# Substitutions in a minibinder against a Micromonospora anti-sigma B factor antagonist

The binder covers a mostly helical surface of the Micromonospora anti-sigma B factor antagonist, where a nonpolar patch of alanine, valine and leucine lies beside polar histidine, serine and glutamine side chains. All structures and binding outcomes described here are computed, not measured.

Target sequence: MSLALTSDGSAKLVTVSGEIDMSNAHLLTELVECVCHPPVPVVAVDLSAVRIFSAHGVSALLQAQHFAARAGATFLLRDPAPCVTYLLATAGALTNFPLSRAQAVRSARDRRPLTW

Starting binder sequence: SEFKKVLRRLFKAQLEFQRWARRYSSEDKERLNSIDNRLGDAWDQMVLVVMEAVRRPGGRPTPETREKFDKLRDEFLEIWDEAKRFRDEVERR

The predicted pose of the binder on its target:
Amino acid sequence: MSLALTSDGSAKLVTVSGEIDMSNAHLLTELVECVCHPPVPVVAVDLSAVRIFSAHGVSALLQAQHFAARAGATFLLRDPAPCVTYLLATAGALTNFPLSRAQAVRSARDRRPLTW
Amino acid sequence: SEFKKVLRRLFKAQLEFQRWARRYSSEDKERLNSIDNRLGDAWDQMVLVVMEAVRRPGGRPTPETREKFDKLRDEFLEIWDEAKRFRDEVERR
């Protein structure tokens, strides 16, 4: 996995490439957390060059979005690769992230709890 | 699909464990990481089973697809039970 950070004014663009798995997904979250300092109006994550995505990748994006929201920043996904959108949809997380092309299809939620 | 409903529910369970792990300082990080990695790996394997089934012409699951999925789901649930025992052990201190 490669991570790159660029700035356009106060906006931050994080570019991700390669394979995102359990060994490296936390690095993406940590980078977003580090750049989410007020005043940061927008943090965008470009996922167009991601070749392999995973459960930990989905978790990392959700956690990064949470950090951005706490900082008052807008969190955007930019051009997510098909593997990313497939796993986001499968995890039920696609509607958490605005997409440039198509609205996520909402599904009936399974309400049976796993006891915790 | 029915498989995707299960996958969404299991992913939310994995998120619950991860949220607990972040808020709670743990002395056994190796065991915590092992549980988290194994939950994620089992979930990823279930996704691959579903992807293989829908890639075929007609996109229909076979009895073999369902058997593979159910085995991995049961594996995930065993790891989830381990996660709950781990949490209970840690919180008793």

The binder has 93 residues in three helices. Each variant is made from, and compared with, the best design so far. Target residues are labelled as such; all others belong to the binder.

## 1. Positions 20, 36 and 51

This variant changes tryptophan 20 to valine in helix 1, and aspartate 36 to threonine and methionine 51 to tryptophan in helix 2. Trp20 rests against target Trp116, Asp36 hydrogen-bonds to target His56, and Met51 meets target Tyr86.

For these substitutions, the model expects binding to fall sharply. No reliable complex emerges, so lost packing at 20 and crowding at 51 remain only possible causes.

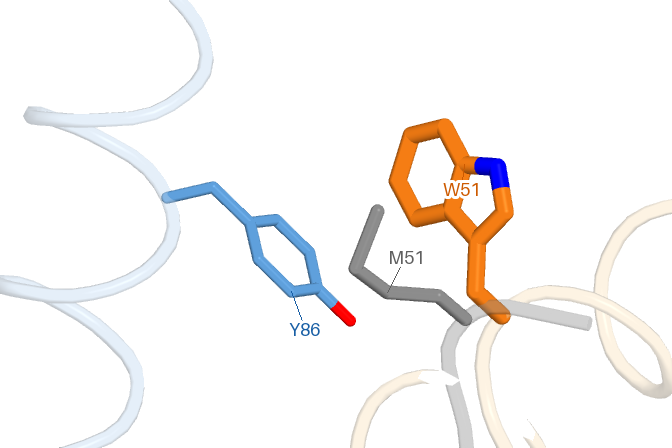
Methionine 51 to tryptophan near target Tyr86, overlaid on the earlier pose, with the old side chain gray, the new one orange and target residues blue. Dashes in these pictures mark polar contacts in a single prediction; the description keeps to bonds found in a majority of the models.

## 2. Positions 36 and 51

Aspartate 36 to serine and methionine 51 to lysine again alter the partners of target His56 and Tyr86.

Should both be made, recognition of the target is predicted to improve, and they are carried forward. The binder shifts: Ser36 only grazes target His56, while Lys51 lies against target Tyr86, probably through its long hydrocarbon stem. Val47 loses its packing there, but Gln14 gains a hydrogen bond to target Ser59, and Asn37 and Asp44 settle against target His56 and Ala55, respectively. This reseating may explain the gain.

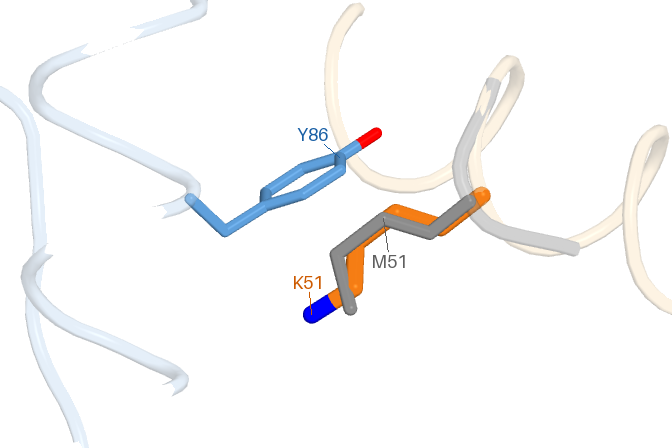
Methionine 51 to lysine beside target Tyr86.

## 3. Positions 7 and 14

In helix 1, leucine 7 to alanine shortens a side chain touching target Thr90, and glutamine 14 to arginine replaces a hydrogen-bond partner of target Ser59.

In our computational screen, the pair is predicted to weaken binding greatly. In a shifted pose, Arg14 hydrogen-bonds to the target's His56, Ser59 and Ala55 backbone, while Ala7 scarcely reaches target Thr90. The new bonds may not repay the lost packing and the cost of partly burying a charge.

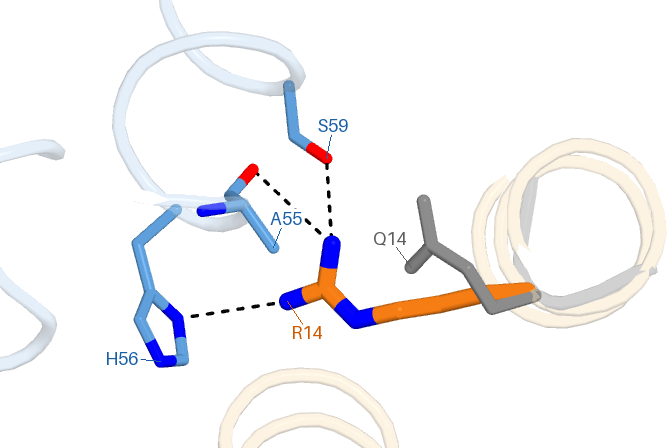
Glutamine 14 to arginine near target Ala55, His56 and Ser59, with the old binder overlaid on the new pose.

## 4. Positions 7, 11 and 51

Leucine 7 to alanine now accompanies phenylalanine 11 to histidine and lysine 51 to glutamine. Leu7 touches target Thr90, Phe11 covers target Ala55, Val58 and Ala91, and Lys51 meets target Tyr86.

The computed call is much worse, with no dependable pose. A polar histidine plausibly suits the nonpolar patch poorly, although its effect is not isolated.

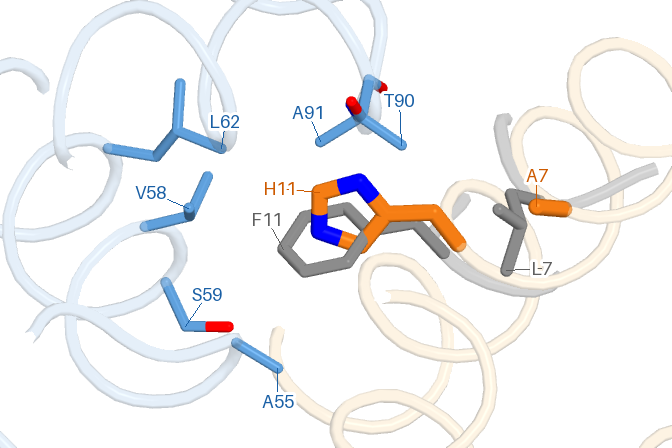
Phenylalanine 11 to histidine and leucine 7 to alanine, overlaid on the earlier pose, with target Ala55, Val58, Ser59, Leu62, Thr90 and Ala91.

## 5. Positions 4, 22 and 47

The substitutions are lysine 4 to leucine, arginine 22 to lysine and valine 47 to isoleucine. In helix 1, Lys4 contacts target Tyr86 and Arg22 target Gln63; in helix 2, Val47 brushes target Tyr86 and Thr90.

For this set, the model expects binding to drop steeply. The binder cannot be placed reliably, and the contacts do not explain so large a loss.

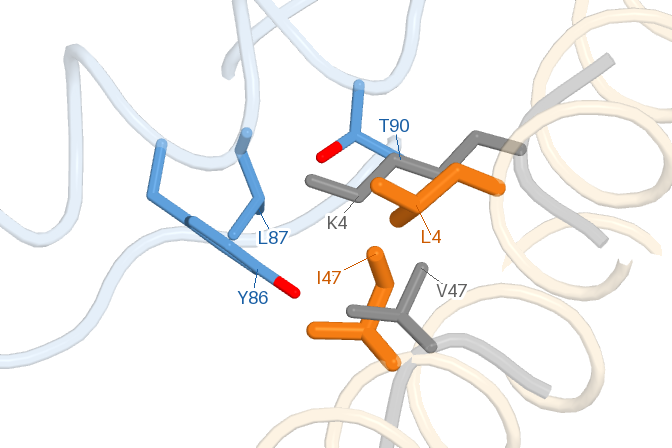
Valine 47 to isoleucine and lysine 4 to leucine near target Tyr86, Leu87 and Thr90.

## 6. Positions 18 and 25

Glutamine 18 to histidine replaces a helix 1 residue hydrogen-bonded to target Ser59, and serine 25 to proline alters a loop residue without lasting target contact.

With both in place, recognition is expected to deteriorate. His18 hardly reaches target Ser59, and Gln14 also loses its bond to that serine. Leaving the hydroxyl without these partners may account for the decline.

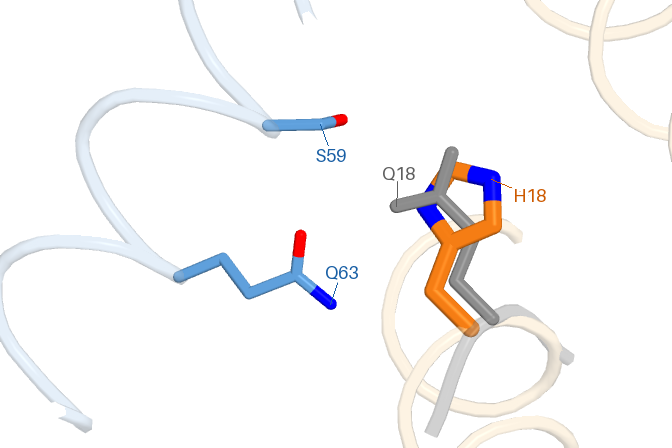
Glutamine 18 to histidine near target Ser59 and Gln63.

## 7. Positions 14, 15, 24 and 48

This variant changes glutamine 14 to leucine, leucine 15 to tyrosine, tyrosine 24 to glutamine and leucine 48 to valine. Gln14 hydrogen-bonds to target Ser59, and Leu15 lies on target Ser59 and Leu62. The other two make no consistent target contact.

The screen predicts stronger binding, and all four are kept. Tyr15 preserves the leucine's contacts and extends to target Gln63, hydrogen-bonding to its backbone. Leu14 only skims target Ala55, but Phe11 gains target Leu62. Broader packing along helix 1 is a likely contributor.

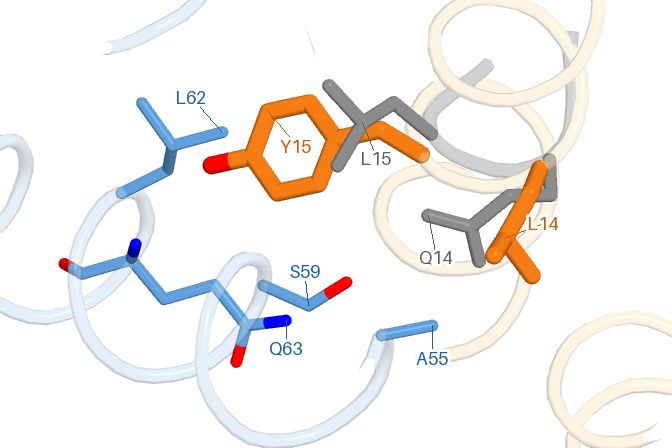
Leucine 15 to tyrosine and glutamine 14 to leucine with target Ala55, Ser59, Leu62 and Gln63.

## 8. Positions 15, 22, 41 and 47

Tyrosine 15 to tryptophan and arginine 22 to methionine replace hydrogen-bond partners of target Gln63. Aspartate 41 to leucine alters a residue near target Met22 and His56, and valine 47 to histidine one touching target Leu87.

The model's call is little difference, and the variant is set aside. Trp15 and the new methionine touch target Gln63 without hydrogen bonds. His47 spans target Tyr86 and Leu87, and Ser36 and Asn37 bond to target His56, so gains may offset losses.

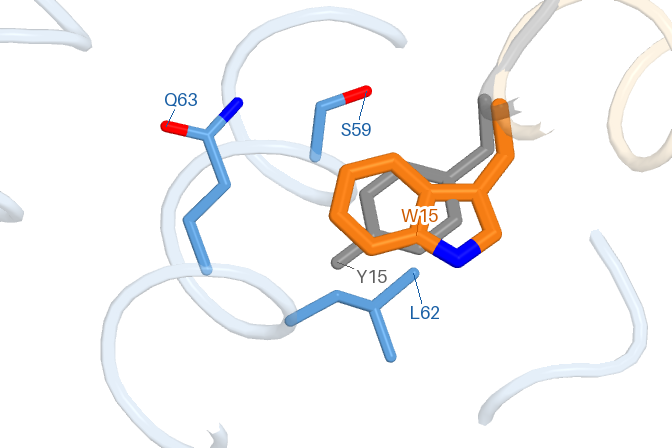
Tyrosine 15 to tryptophan with target Ser59, Leu62 and Gln63.

## 9. Positions 4, 8, 15 and 43

The substitutions are lysine 4 to proline, arginine 8 to alanine, tyrosine 15 to alanine and tryptophan 43 to isoleucine. Lys4 grazes target Tyr86 and Thr90, Arg8 meets target Ala91 and Gly92, and Tyr15 spans target Ser59, Leu62 and Gln63. From helix 2, Trp43 covers target Ala55, Leu87, Thr90 and Ala91.

Here the model expects binding to fall. The pose shifts, Ala8 nearly loses contact, Ala15 misses target Gln63, and Ile43 retains only target Ala55. The smaller side chains probably bury less surface.

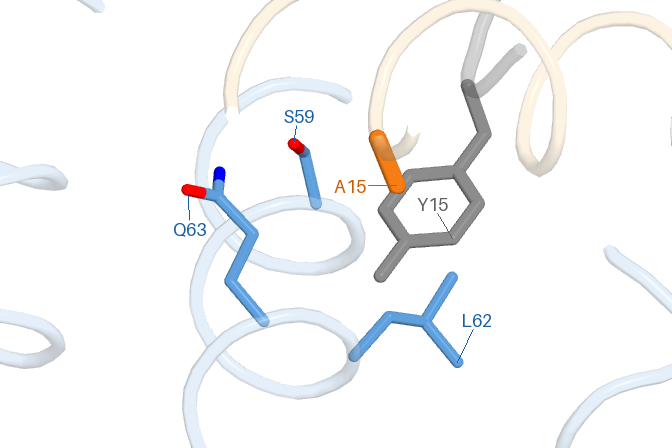
Tyrosine 15 to alanine with target Ser59, Leu62 and Gln63.

## 10. Positions 15, 40 and 50

Tyrosine 15 to isoleucine replaces the ring reaching target Gln63. In helix 2, glycine 40 to asparagine adds a side chain near target Ala55 and His56, and valine 50 to alanine trims one grazing target Tyr86.

Should these be made, predicted recognition will deteriorate. Asn40 hydrogen-bonds to target His56 and Ser59, but the binder moves, Ile15 misses target Gln63, and Phe11 leaves target Leu62. The added polar bonds apparently do not replace the aromatic packing.

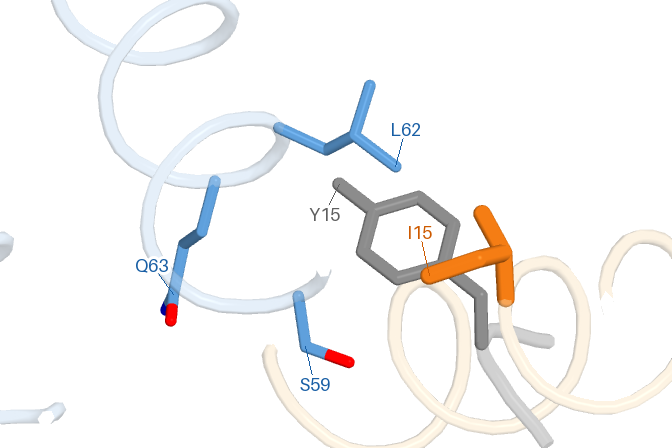
Tyrosine 15 to isoleucine with target Ser59, Leu62 and Gln63.

## 11. Positions 36, 43 and 44

Helix 2 receives serine 36 to glutamate, tryptophan 43 to methionine and aspartate 44 to tyrosine. Ser36 brushes target His56, Trp43 covers the nonpolar patch, and Asp44 touches target Ser54 while hydrogen-bonding to the backbone of target Ala55.

In the screen, this combination is predicted to weaken binding severely. No trustworthy pose results. A carboxylate is well suited to accepting a backbone hydrogen bond, so losing Asp44 is one plausible cause.

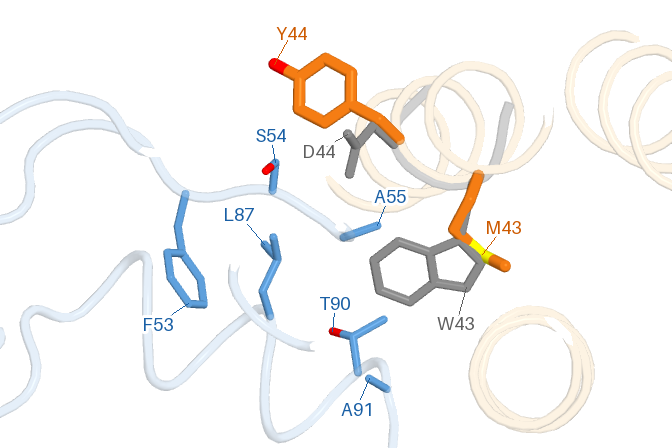
Aspartate 44 to tyrosine and tryptophan 43 to methionine, overlaid on the earlier pose, with target Phe53, Ser54, Ala55, Leu87, Thr90 and Ala91.

## 12. Positions 15 and 43

Tyrosine 15 to leucine restores the starting residue beside target Ser59, Leu62 and Gln63, while tryptophan 43 to phenylalanine puts a smaller ring over the nonpolar patch.

The predicted verdict is far worse. Leu15 holds only target Leu62, which Phe11 loses, and Phe43 keeps only target Ala55 and Ala91. Thinning the packing on both helices at once probably drives the loss.

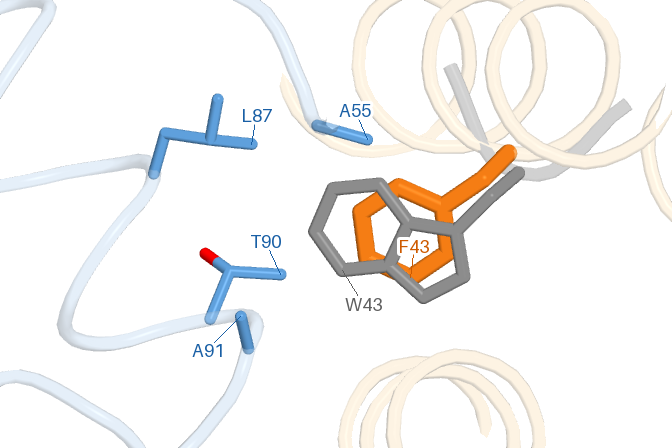
Tryptophan 43 to phenylalanine with target Ala55, Leu87, Thr90 and Ala91.

## 13. Positions 4, 25, 43 and 51

This variant combines lysine 4 to proline, serine 25 to proline, tryptophan 43 to isoleucine and lysine 51 to arginine. Lys4 and Ser25 make little or no target contact, Trp43 covers the nonpolar patch, and Lys51 meets target Tyr86.

The model expects binding roughly to hold, and nothing is carried forward. Arg51 keeps target Tyr86, while Ile43 touches only target Ala55 and Tyr15 loses its backbone bond. Phe11 moves onto target Leu87 and Leu14 onto target Ala55 and Ser59, perhaps compensating. Variant 9 shares Pro4 and Ile43, so its decline more likely reflects Ala8, Ala15 or both.

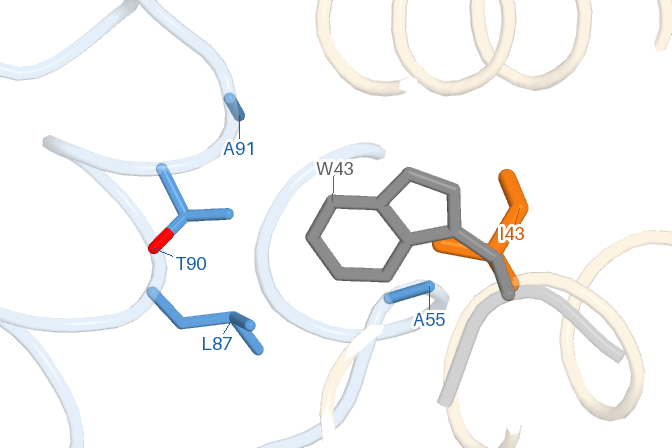
Tryptophan 43 to isoleucine with target Ala55, Leu87, Thr90 and Ala91.

## 14. Positions 18, 19 and 41

The substitutions are glutamine 18 to histidine, arginine 19 to methionine and aspartate 41 to serine. Gln18 hydrogen-bonds to target Ser59, Arg19 skims target His66, and Asp41 grazes target Met22 and His56.

With these made, recognition is predicted to improve, and all three are kept. His18 bonds to target Ser59 and leans on target His56, which also gains a bond from Ser36. Met19 settles against target Gln63 and His66, although Tyr15 loses its backbone bond. The added packing may explain the gain. His18 engages more fully than in variant 6, suggesting that its fit depends on its neighbors.

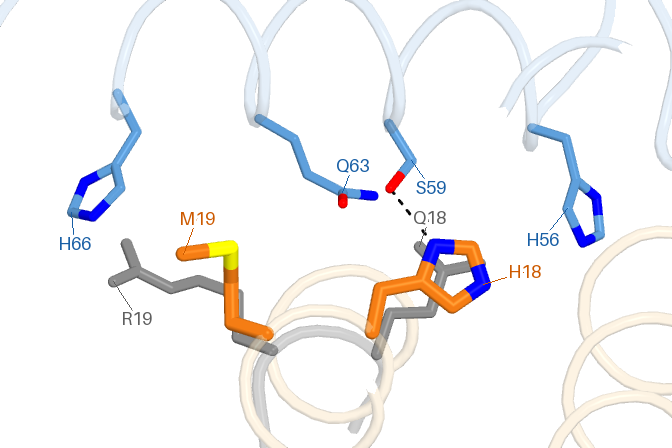
Glutamine 18 to histidine and arginine 19 to methionine with target His56, Ser59, Gln63 and His66.

## 15. Positions 4, 8, 19 and 36

This variant changes lysine 4 to tyrosine, arginine 8 to lysine, methionine 19 to phenylalanine and serine 36 to leucine. Lys4 brushes target Thr90, Arg8 meets target Ala91 and Gly92, Met19 contacts target Gln63 and His66, and Ser36 bonds to target His56.

The screen predicts much weaker binding and yields no reliable complex. Leucine cannot supply the serine's hydrogen bond, and the new rings may crowd the interface, but the cause is unresolved.

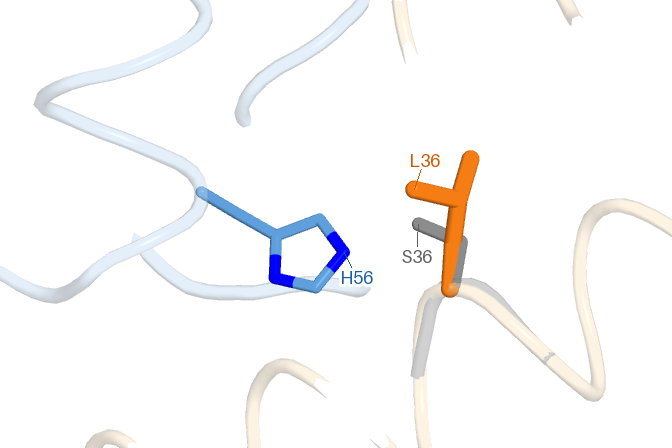
Serine 36 to leucine near target His56, overlaid on the earlier pose.

## 16. Positions 8 and 15

Arginine 8 to lysine retains a positive charge beside target Ala91 and Gly92. Tyrosine 15 to phenylalanine removes the hydroxyl from the ring on target Ser59, Leu62 and Gln63.

The computed call is essentially no difference, and neither is adopted. Lys8 keeps the arginine's contacts, Phe15 loses only target Gln63, and Arg9 gains target Asp110. The ring at 15 therefore seems more important than its hydroxyl.

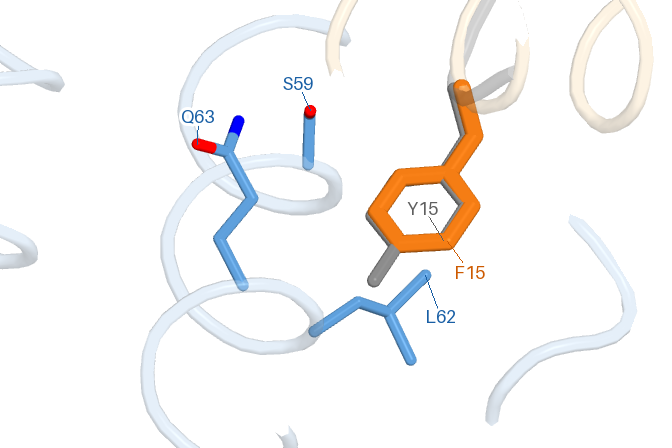
Tyrosine 15 to phenylalanine near target Ser59, Leu62 and Gln63, with the old binder overlaid on the new pose.

## 17. Positions 15 and 43

Tyrosine 15 to valine replaces the ring on target Ser59, Leu62 and Gln63, and tryptophan 43 to tyrosine alters the one over the nonpolar patch.

For this pair, the model expects binding to fall sharply. Val15 retains only target Leu62, and Tyr43 merely skims the patch. His18 and Met19 also lose target His56 and His66, respectively. As in variant 12, shrinking both side chains appears to loosen the wider interface.

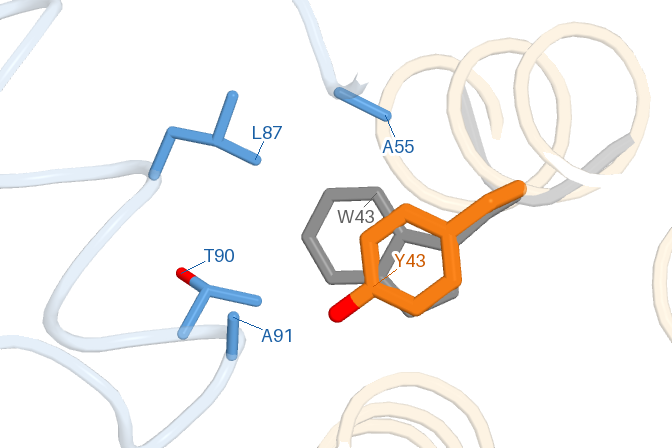
Tryptophan 43 to tyrosine near target Ala55, Leu87, Thr90 and Ala91, with the old binder overlaid on the new pose.

## The resulting design

Variant 14 is the best overall, combining the substitutions of variants 2, 7 and 14. Its interface is modelled with confidence, and its predicted binding is far better than that of the starting design.

Final binder sequence: SEFKKVLRRLFKALYEFHMWARRQSSEDKERLNSISNRLGSAWDQMVVVVKEAVRRPGGRPTPETREKFDKLRDEFLEIWDEAKRFRDEVERR

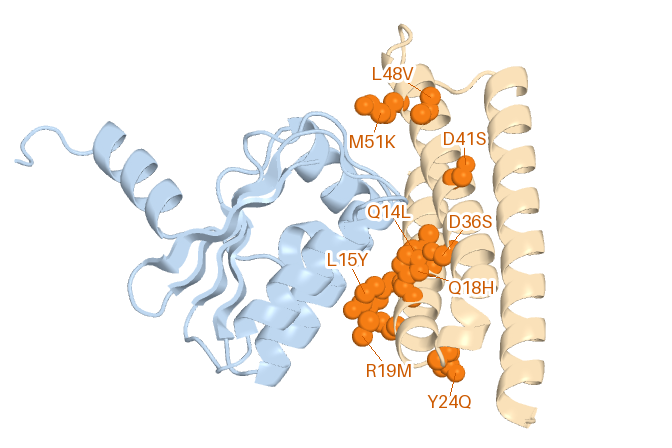
The final complex, with the target pale blue, the binder pale orange and side chains that differ from the start as orange spheres.

## What the predictions favor

Because substitutions come in groups, preferences at single positions are inferences. The predictions favor a nonpolar core, with Phe11 and Trp43 covering the patch around target Ala55 and Ala91, and Leu7 against target Thr90. Position 15 does best with an aromatic ring over target Ser59 and Leu62; variants with tyrosine, phenylalanine or tryptophan can fare similarly.

Around this core, they favor Asp44 at the backbone of target Ala55, a small polar Ser36 beside target His56, and a hydrogen-bonding residue at 18 for target Ser59. Long side chains line the rim: Arg8 on target Ala91 and Gly92, Met19 on target Gln63 and His66, and Lys51 on target Tyr86. Arg22 forms a salt bridge with target Glu33, bonds to target Gln63 and rests on target Phe67.

The predictions disfavor shrinking positions 15 and 43 together, although Ile43 is tolerated in a variant that keeps Tyr15. They also count against combinations that shorten Leu7, make Phe11 polar, replace Asp44 with a bulky ring, or trade core packing for extra hydrogen bonds.